Biochemist: The target is a LysM domain-containing protein from Tepidibacter: MFINPYFIAPFGFHIYRVQKGDTLAKIAEKFNTTVEIILKFNFIPNPDLIPIGLALRIPVSPPDSIIHTVEKGETIASISEKYDVPMMYIIRFNYLRNPNLIYEGQQLLIPFYKQKK

The starting binder is a nanobody, numbered sequentially along its chain: QVQLVESGGGPVEAGGSLRLSCAASGRTDSTRFFAWFRQAPGKEREFLSVLSRSGTLISIADSVKGRFTMSRDPAKITVYLQMNGLKPEDTAVYYCAAARRITLSGSSVPLPVADWGQGTQVTVSS

Structure prediction before any mutation:
């Protein structure tokens, strides 16, 4: 799923042009997202070699989102319970097609999305 | 570029309560999270709690869950750590941190790239 031009990003996209010295990890940090999410919306055959000037579509993360590194034995359900964040939000904002296929060391965006009154 | 000043530490008897404050000033516009850590003598710095800038409790360490509560002042950039049921093992220097990004894994939080306060001493006597 490294190309996903039809995923609907609920908060839209940043359009970001790769600058000198960027890595996907630094760009993910800048936009409070993950490299895996960036790769799902952009065709990048070699994640370690991104051309200067490449335009990236980076889904906007919900405010107050944090990053969770998956530990052995965790599921979306257990992570949802840990943070008291609905599973649907975790699935949606990580663009997970198969939520049962998460792996140890995977970085997941945990959307602490706070609804307005 | 964010200055953090902790206050409210001091001596307290076991079973007592203490409220720590952390006042943020300077360039706070990129700060998304505030966190409390502590460091007991001879131990590594330990994560306690993280609150979003908007006041959402993101996580609190199991070791203090039910005893410590983190909150913020809605009128200014000041966060609090309410500590109840204090024990001698809570004796430590307590640090406030301000960060753009927090990564969690289990109950641990790696020390983030953050602005740190100088700490406030809490000493719990038996």
């Amino acid at each position: 799923m490294f190309i996903n031009p039809y995923f609907i990003a609920p908060f839209g996209f940043h359009i970001y042009r790769v600058q000198k010295g960027d890595t996907l990890a630094k760009i993910a940090e800048k936009f409070n997202t993950t490299v895996e999410i960036i790769l799902k919306f952009n065709f990048i055959p070699n994640p370690d070699l991104i051309p200067i000037g490449l335009a990236l579509r980076i889904p906007v993360s919900p405010p107050d989102s944090i990053i969770h590194t998956v530990e052995k034995g965790e599921t979306i359900a257990s992570i949802s319970e840990k943070y008291d964040v609905p599973m649907m939000y975790i699935i949606r904002f990580n663009y997970l097609r198969n939520p049962n296929l998460i792996y140890e060391g995977q970085q997941l965006l945990i959307p602490f999305y706070k609804q307005k009154k | 570029q964010v200055q953090l000043v902790e206050s409210g530490g001091g001596p307290v008897e076991a079973g007592g309560s203490l409220r720590l404050s952390c006042a943020a000033s300077g360039r706070t516009d990129s700060t998304r999270f505030f966190a409390w850590f502590r460091q007991a003598p001879g131990k590594e710095r330990e994560f306690l709690s993280v609150l979003s800038r908007s006041g959402t409790l993101i996580s609190i360490a199991d070791s203090v869950k039910g005893r410590f509560t983190m909150s913020r002042d809605p009128a200014k950039i000041t966060v609090y750590l309410q500590m109840n049921g204090l024990k001698p093992e809570d004796t430590a220097v307590y640090y406030c941190a301000a960060a753009r990004r927090i990564t969690l894994s289990g109950s641990s939080v790696p020390l983030p790239v953050a602005d740190w306060g100088q700490g406030t001493q809490v000493t719990v006597s038996s």

All structures here are computed rather than measured, as is every verdict on whether a mutation strengthens, weakens or maintains binding.

What happens with T103A, in the binder's CDR3?

Structural biologist: It ranks far worse than the starting design. The threonine rests against I67, on a target strand, and with alanine the binder can no longer be placed reliably. Alanine lacks threonine's methyl and hydroxyl groups, so it may be too small to preserve that fit.

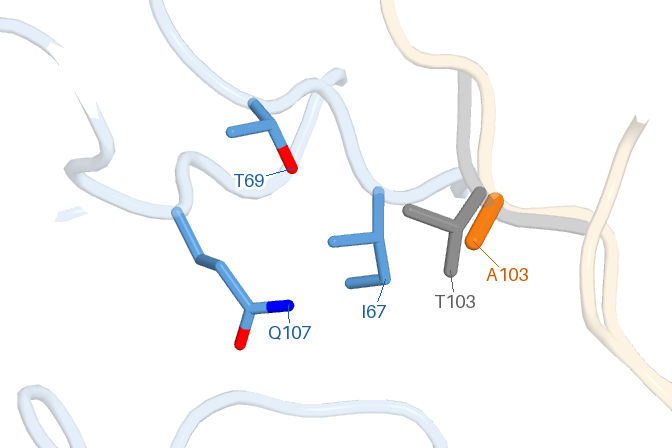
Binder mutation T103A near target I67, T69 and Q107, with the old side chain gray, the new one orange and target residues blue. In every panel, a dashed line is a polar contact in that particular model; the discussion ignores those that don't recur across predictions.

Biochemist: What about I58L, in CDR2?

Structural biologist: This mutant outperforms the start in silico and becomes the running best. Isoleucine lies against target I66 and F112, whereas leucine keeps F112 and exchanges I66 for D64. Binder S52 and S54 lose their hydrogen bonds to D64, and T56 leaves F112. In return, binder R32 hydrogen-bonds to the target's K30 backbone and R101 meets target N32. Moving the side chain's branch one carbon outward seems to let the binder settle differently.

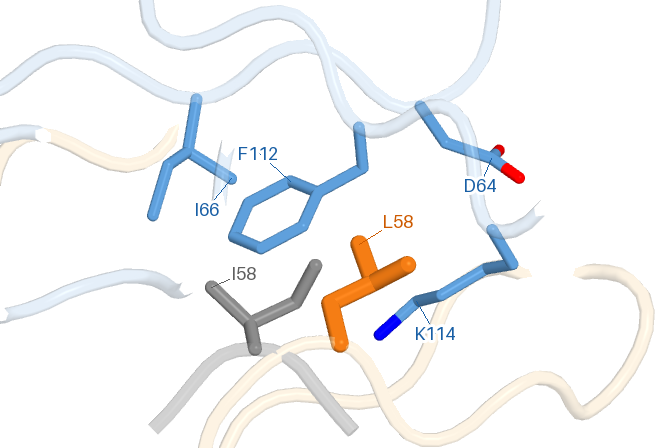
I58L beside target D64, I66, F112 and K114.

Biochemist: How does F33L, in CDR1, fare on top of I58L?

Structural biologist: It is predicted to be very harmful. The phenylalanine covers target D64 and I66, while leucine only grazes I66. Binder R101 gains a hydrogen bond to the target's A28 backbone, but R32 loses its hold on target K30 and N32. The broad aromatic ring probably fills a space that leucine cannot.

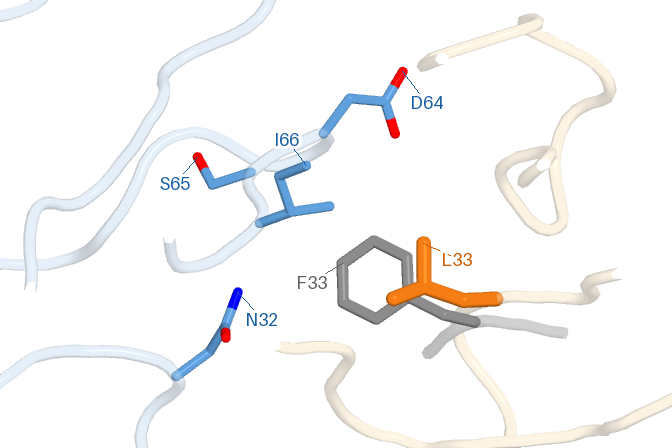
F33L with target N32, D64, S65 and I66.

Biochemist: And L57F, in CDR2?

Structural biologist: That ranks far below the running best. The leucine has no lasting contact with the target, and phenylalanine reaches I66, Y83 and F112. Binder S54 and T56 also gain hydrogen bonds to D64, and R101 gains one to Q107. However, binder L58 leaves D64, and R32 lets go of target K30 and N32. The ring may win its hydrophobic contacts by pulling the binder out of a better position.

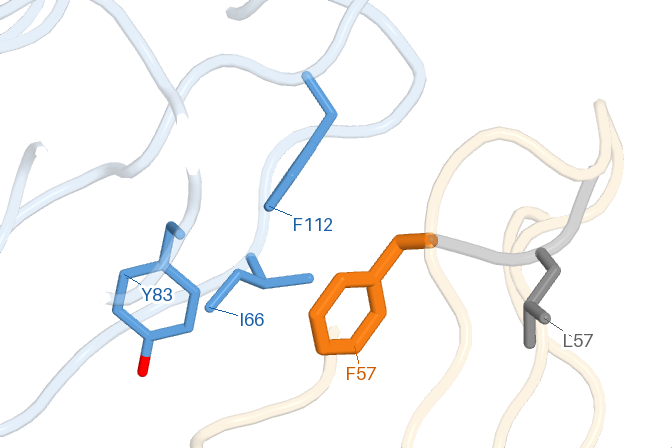
L57F alongside target I66, Y83 and F112.

Biochemist: What does S59L do, in the same loop?

Structural biologist: It is predicted to be helpful, and the design with I58L and S59L is now the running best. Serine only brushes Y83, on a target helix, whereas leucine sits against it. A larger, nonpolar side chain is a natural partner for a tyrosine ring, and it appears to add that contact without disturbing the others.

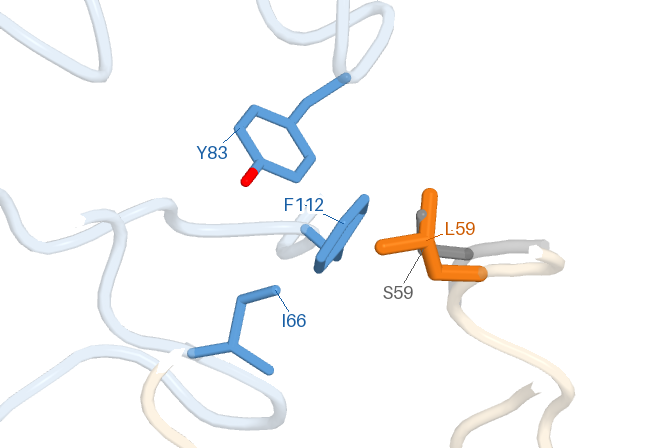
S59L near target I66, Y83 and F112.

Biochemist: With both leucines carried forward, how does R101N in CDR3 compare?

Structural biologist: It underperforms badly in silico. The arginine lies against target E29, N32 and I67 and hydrogen-bonds to the T33 backbone. Asparagine offers just a hydrogen bond to the E29 backbone. Binder I102 picks up I66, but R100 loses its salt bridge to E29. Arginine's length apparently lets it span the target's helix and strand, which a short amide cannot do.

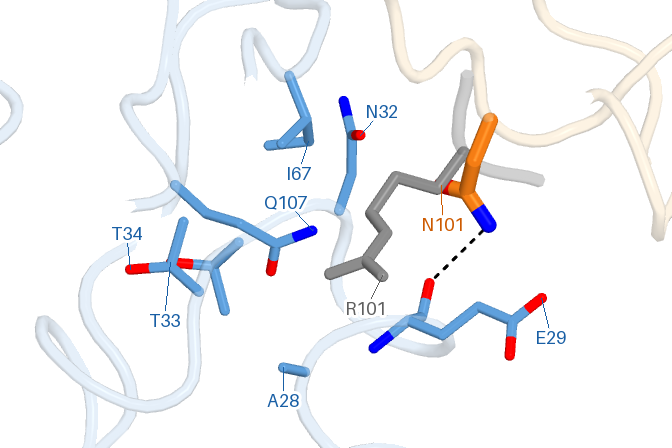
R101N among target A28, E29, N32, T33, T34, I67 and Q107.

Biochemist: What about R32D, in the binder's CDR1?

Structural biologist: The mutant ranks far worse. Arginine hydrogen-bonds to the target's K30 backbone and leans on target N32, while aspartate yields no trustworthy model of the complex. K30 lies near the C-terminal end of a helix, where exposed carbonyls generally favor a positively charged donor. Aspartate is short, negative and unable to donate that bond, which could explain the loss.

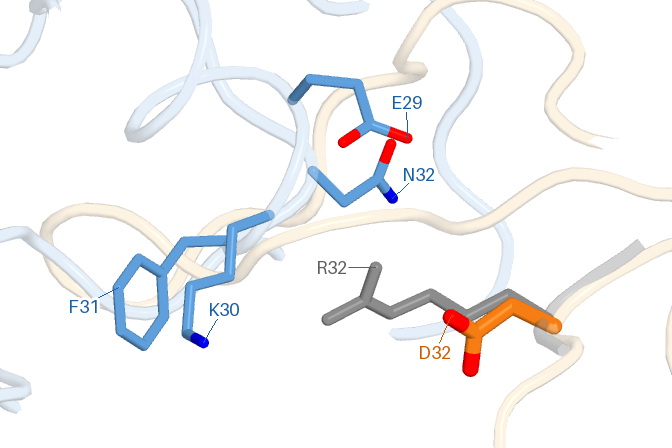
R32D laid onto the earlier design's pose, with target E29, K30, F31 and N32.

Biochemist: How is I102E, in CDR3?

Structural biologist: It is predicted to do serious harm. The isoleucine pairs backbone to backbone with target I67, and with glutamate no dependable binding arrangement emerges. Glutamate has the same backbone atoms, so that bond alone doesn't explain the result. A charged side chain may be poorly tolerated so near the hydrophobic I66 and I67.

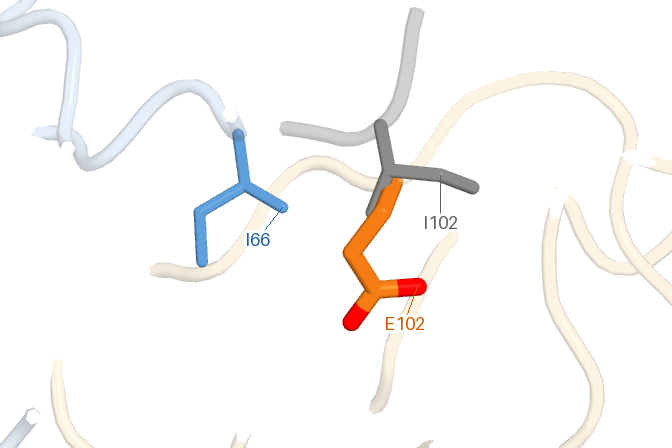
I102E next to target I66.

Biochemist: And I102V at the same position?

Structural biologist: It ranks worse than the running best, though less severely than glutamate. Valine keeps the backbone hydrogen bond to target I67 and adds contact with I66, so the contacts don't account for the drop. Both valine and isoleucine are nonpolar and branched at the beta carbon, which suits strand pairing, but isoleucine's extra carbon may help support the loop.

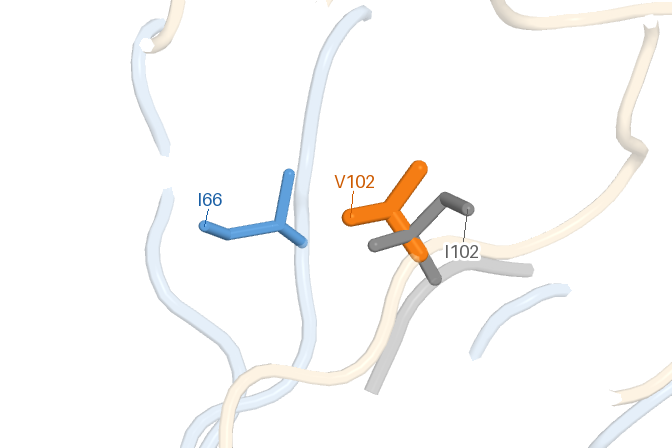
I102V next to target I66.

Biochemist: What comes of L58Y, in CDR2?

Structural biologist: In silico, it underperforms by a wide margin. Leucine's contacts with target D64 and F112 disappear, and tyrosine finds no stable partner. Binder S52 and S54 regain hydrogen bonds to D64, while R100 loses its salt bridge with E29. The large, rigid ring probably doesn't fit where leucine does, and the binder shifts as a result.

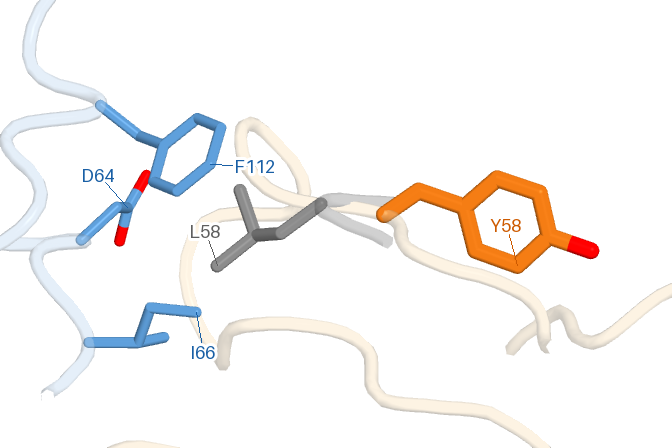
L58Y with target D64, I66 and F112.

Biochemist: How about S52R, also in CDR2?

Structural biologist: This one ranks far worse. The serine sits at the very edge of contact with target D64. An arginine might in principle form a salt bridge there, but the predicted complex becomes too uncertain to show any contacts. There may simply be no room for so long a side chain.

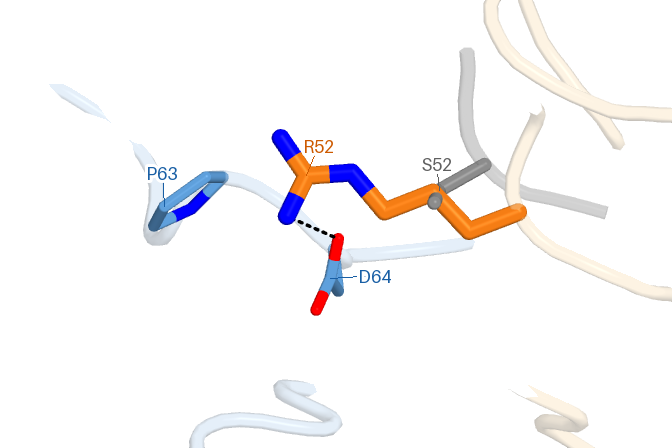
S52R beside target P63 and D64.

Biochemist: What is the effect of R100P, in CDR3?

Structural biologist: The mutation is predicted to be harmful. Arginine rests on target E29 and K30 and forms a salt bridge with E29, though it also brings its positive charge near the lysine's. Proline makes only glancing contact with target N32, and binder R101 loses its own contact there. The salt bridge seems worth the nearby repulsion, although proline's constraint on the backbone could also contribute.

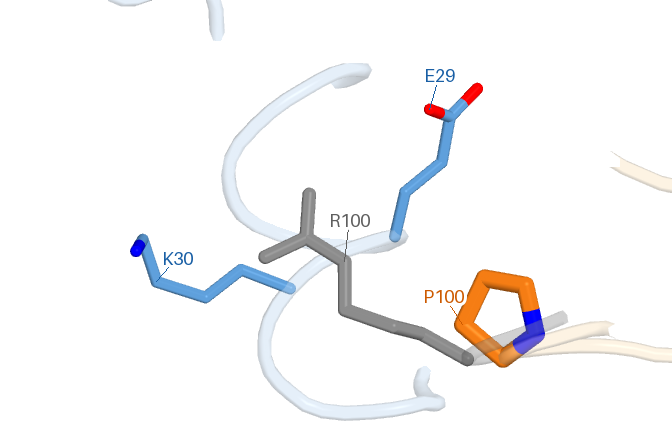
R100P near target E29 and K30.

Biochemist: What if L58I restores the original residue, with L59 still in place?

Structural biologist: It ranks far below the running best. Position 58 keeps target F112 but switches from D64 back to I66. Binder S52 and T56 form hydrogen bonds to D64, and R100 no longer lies against E29 and K30. Like the tyrosine mutant, this suggests that leucine's particular shape helps seat the binder against the target's helix on the other side of the interface.

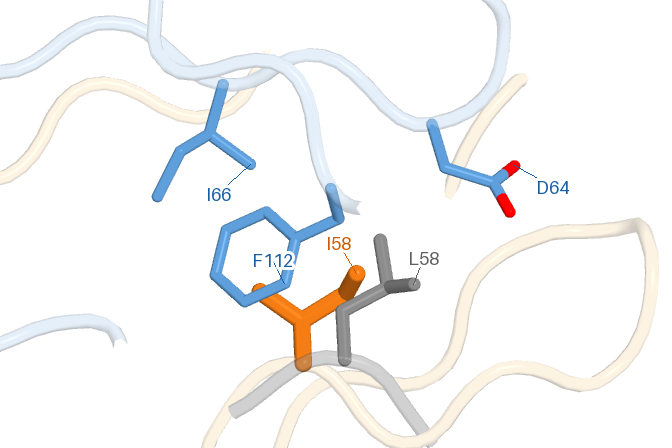
L58I with target D64, I66 and F112.

Biochemist: How does V113I, further along CDR3, do?

Structural biologist: It underperforms the running best in silico. Valine only skims target E29, and isoleucine has no persistent contact at all. So small a change at the interface doesn't explain the result, and the extra carbon may instead affect how the binder's own loop folds.

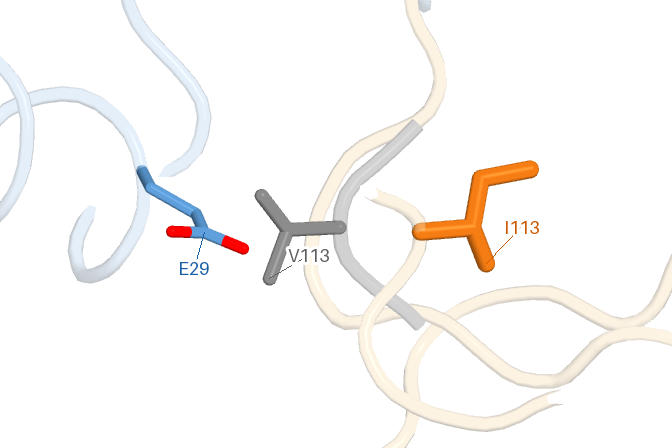
V113I near target E29.

Biochemist: What about I102Q, in the same loop?

Structural biologist: Glutamine is predicted to be very harmful. Where isoleucine holds its backbone against target I67, this mutant gives no credible docked structure. Glutamine is neutral, so charge is unlikely to be the whole problem with glutamate. Together, the substitutions suggest that position 102 needs a nonpolar, beta-branched side chain, with isoleucine preferred over valine.

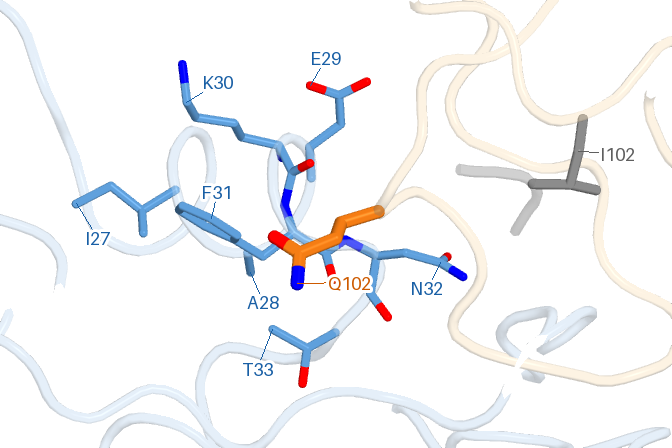
I102Q laid onto the earlier design's pose, with target I27, A28, E29, K30, F31, N32 and T33.

Biochemist: And F33L in CDR1, now that the binder carries L59?

Structural biologist: Again it ranks far worse. Phenylalanine's packing against target D64 and I66 gives way to faint contact with S65 and I66. Binder R100 moves away from the like charge of K30, but that doesn't compensate. This time binder R32 keeps its contacts, which points to the missing ring as the likely cause in both backgrounds.

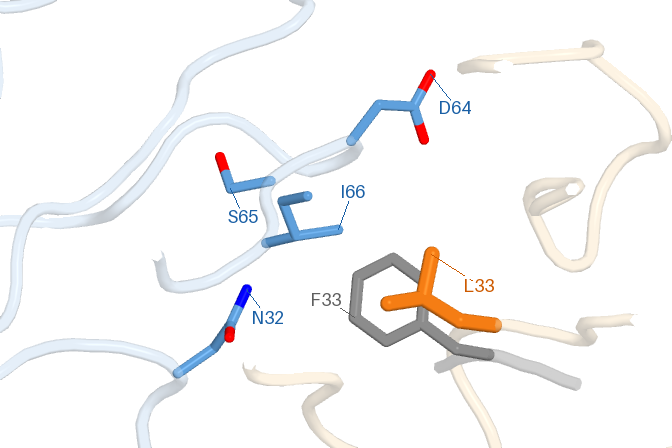
F33L with target N32, D64, S65 and I66.

Biochemist: What does L104W do, in CDR3?

Structural biologist: It ranks worse than the running best. Leucine lies against target I66 and makes backbone hydrogen bonds with I67 and T69. Tryptophan keeps those bonds and adds one from its backbone to H68, but its side chain rests on Y83 instead of I66. Binder L59 and I102 take up I66, and S52 meets D64, while G106 loses its backbone hydrogen bond to E71. The bulky ring may displace the next stretch of the loop.

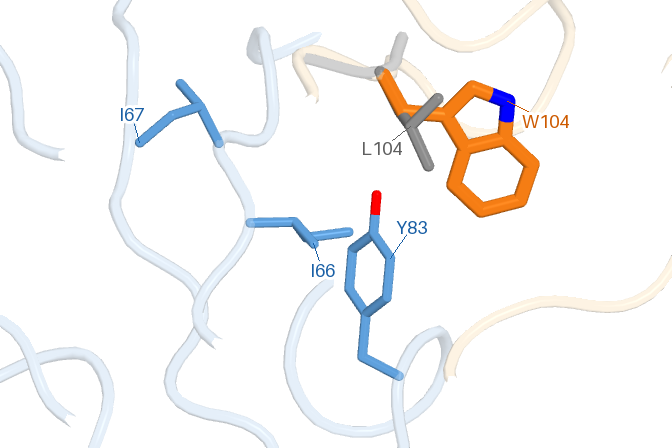
L104W among target I66, I67 and Y83.

Biochemist: Which design is best overall?

Structural biologist: The one carrying I58L and S59L. It ranks far better than the start, and its interface is predicted with confidence. Its sequence is: QVQLVESGGGPVEAGGSLRLSCAASGRTDSTRFFAWFRQAPGKEREFLSVLSRSGTLLLIADSVKGRFTMSRDPAKITVYLQMNGLKPEDTAVYYCAAARRITLSGSSVPLPVADWGQGTQVTVSS

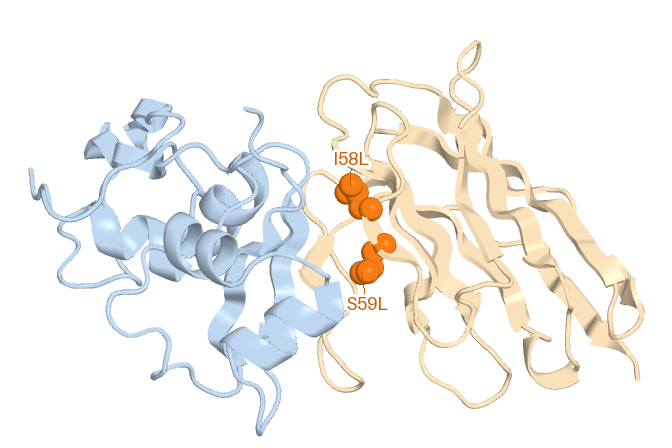
The whole final complex, with the target pale blue, the binder pale orange and the side chains that differ from the start as orange spheres.

Biochemist: So what does this target want from a binder?

Structural biologist: The predictions favor a CDR3 that runs along the target's strand, with the backbones of I102 and L104 bonded to I67 and T69, and that of G106 to E71. That stretch does best with isoleucine at 102, threonine at 103 against I67, and leucine at 104 against I66.

Beside it, the modelled interface calls for an aromatic ring at binder position 33 over target D64 and I66, leucine at 58 against D64 and F112, and leucine at 59 on Y83. Around the target's helix, long, positive side chains are favored: binder R32 at the K30 backbone, R100 paired with E29, and R101 reaching the T33 backbone and I67.

The predictions argue against replacing those arginines with short residues, shrinking binder positions 33 or 103, putting a polar residue at 102, or adding bulk at 52, 57, 58, 104 or 113. They also give no reason to chase hydrogen bonds to target D64, since the mutants that gain them lose contacts around the helix and rank far worse.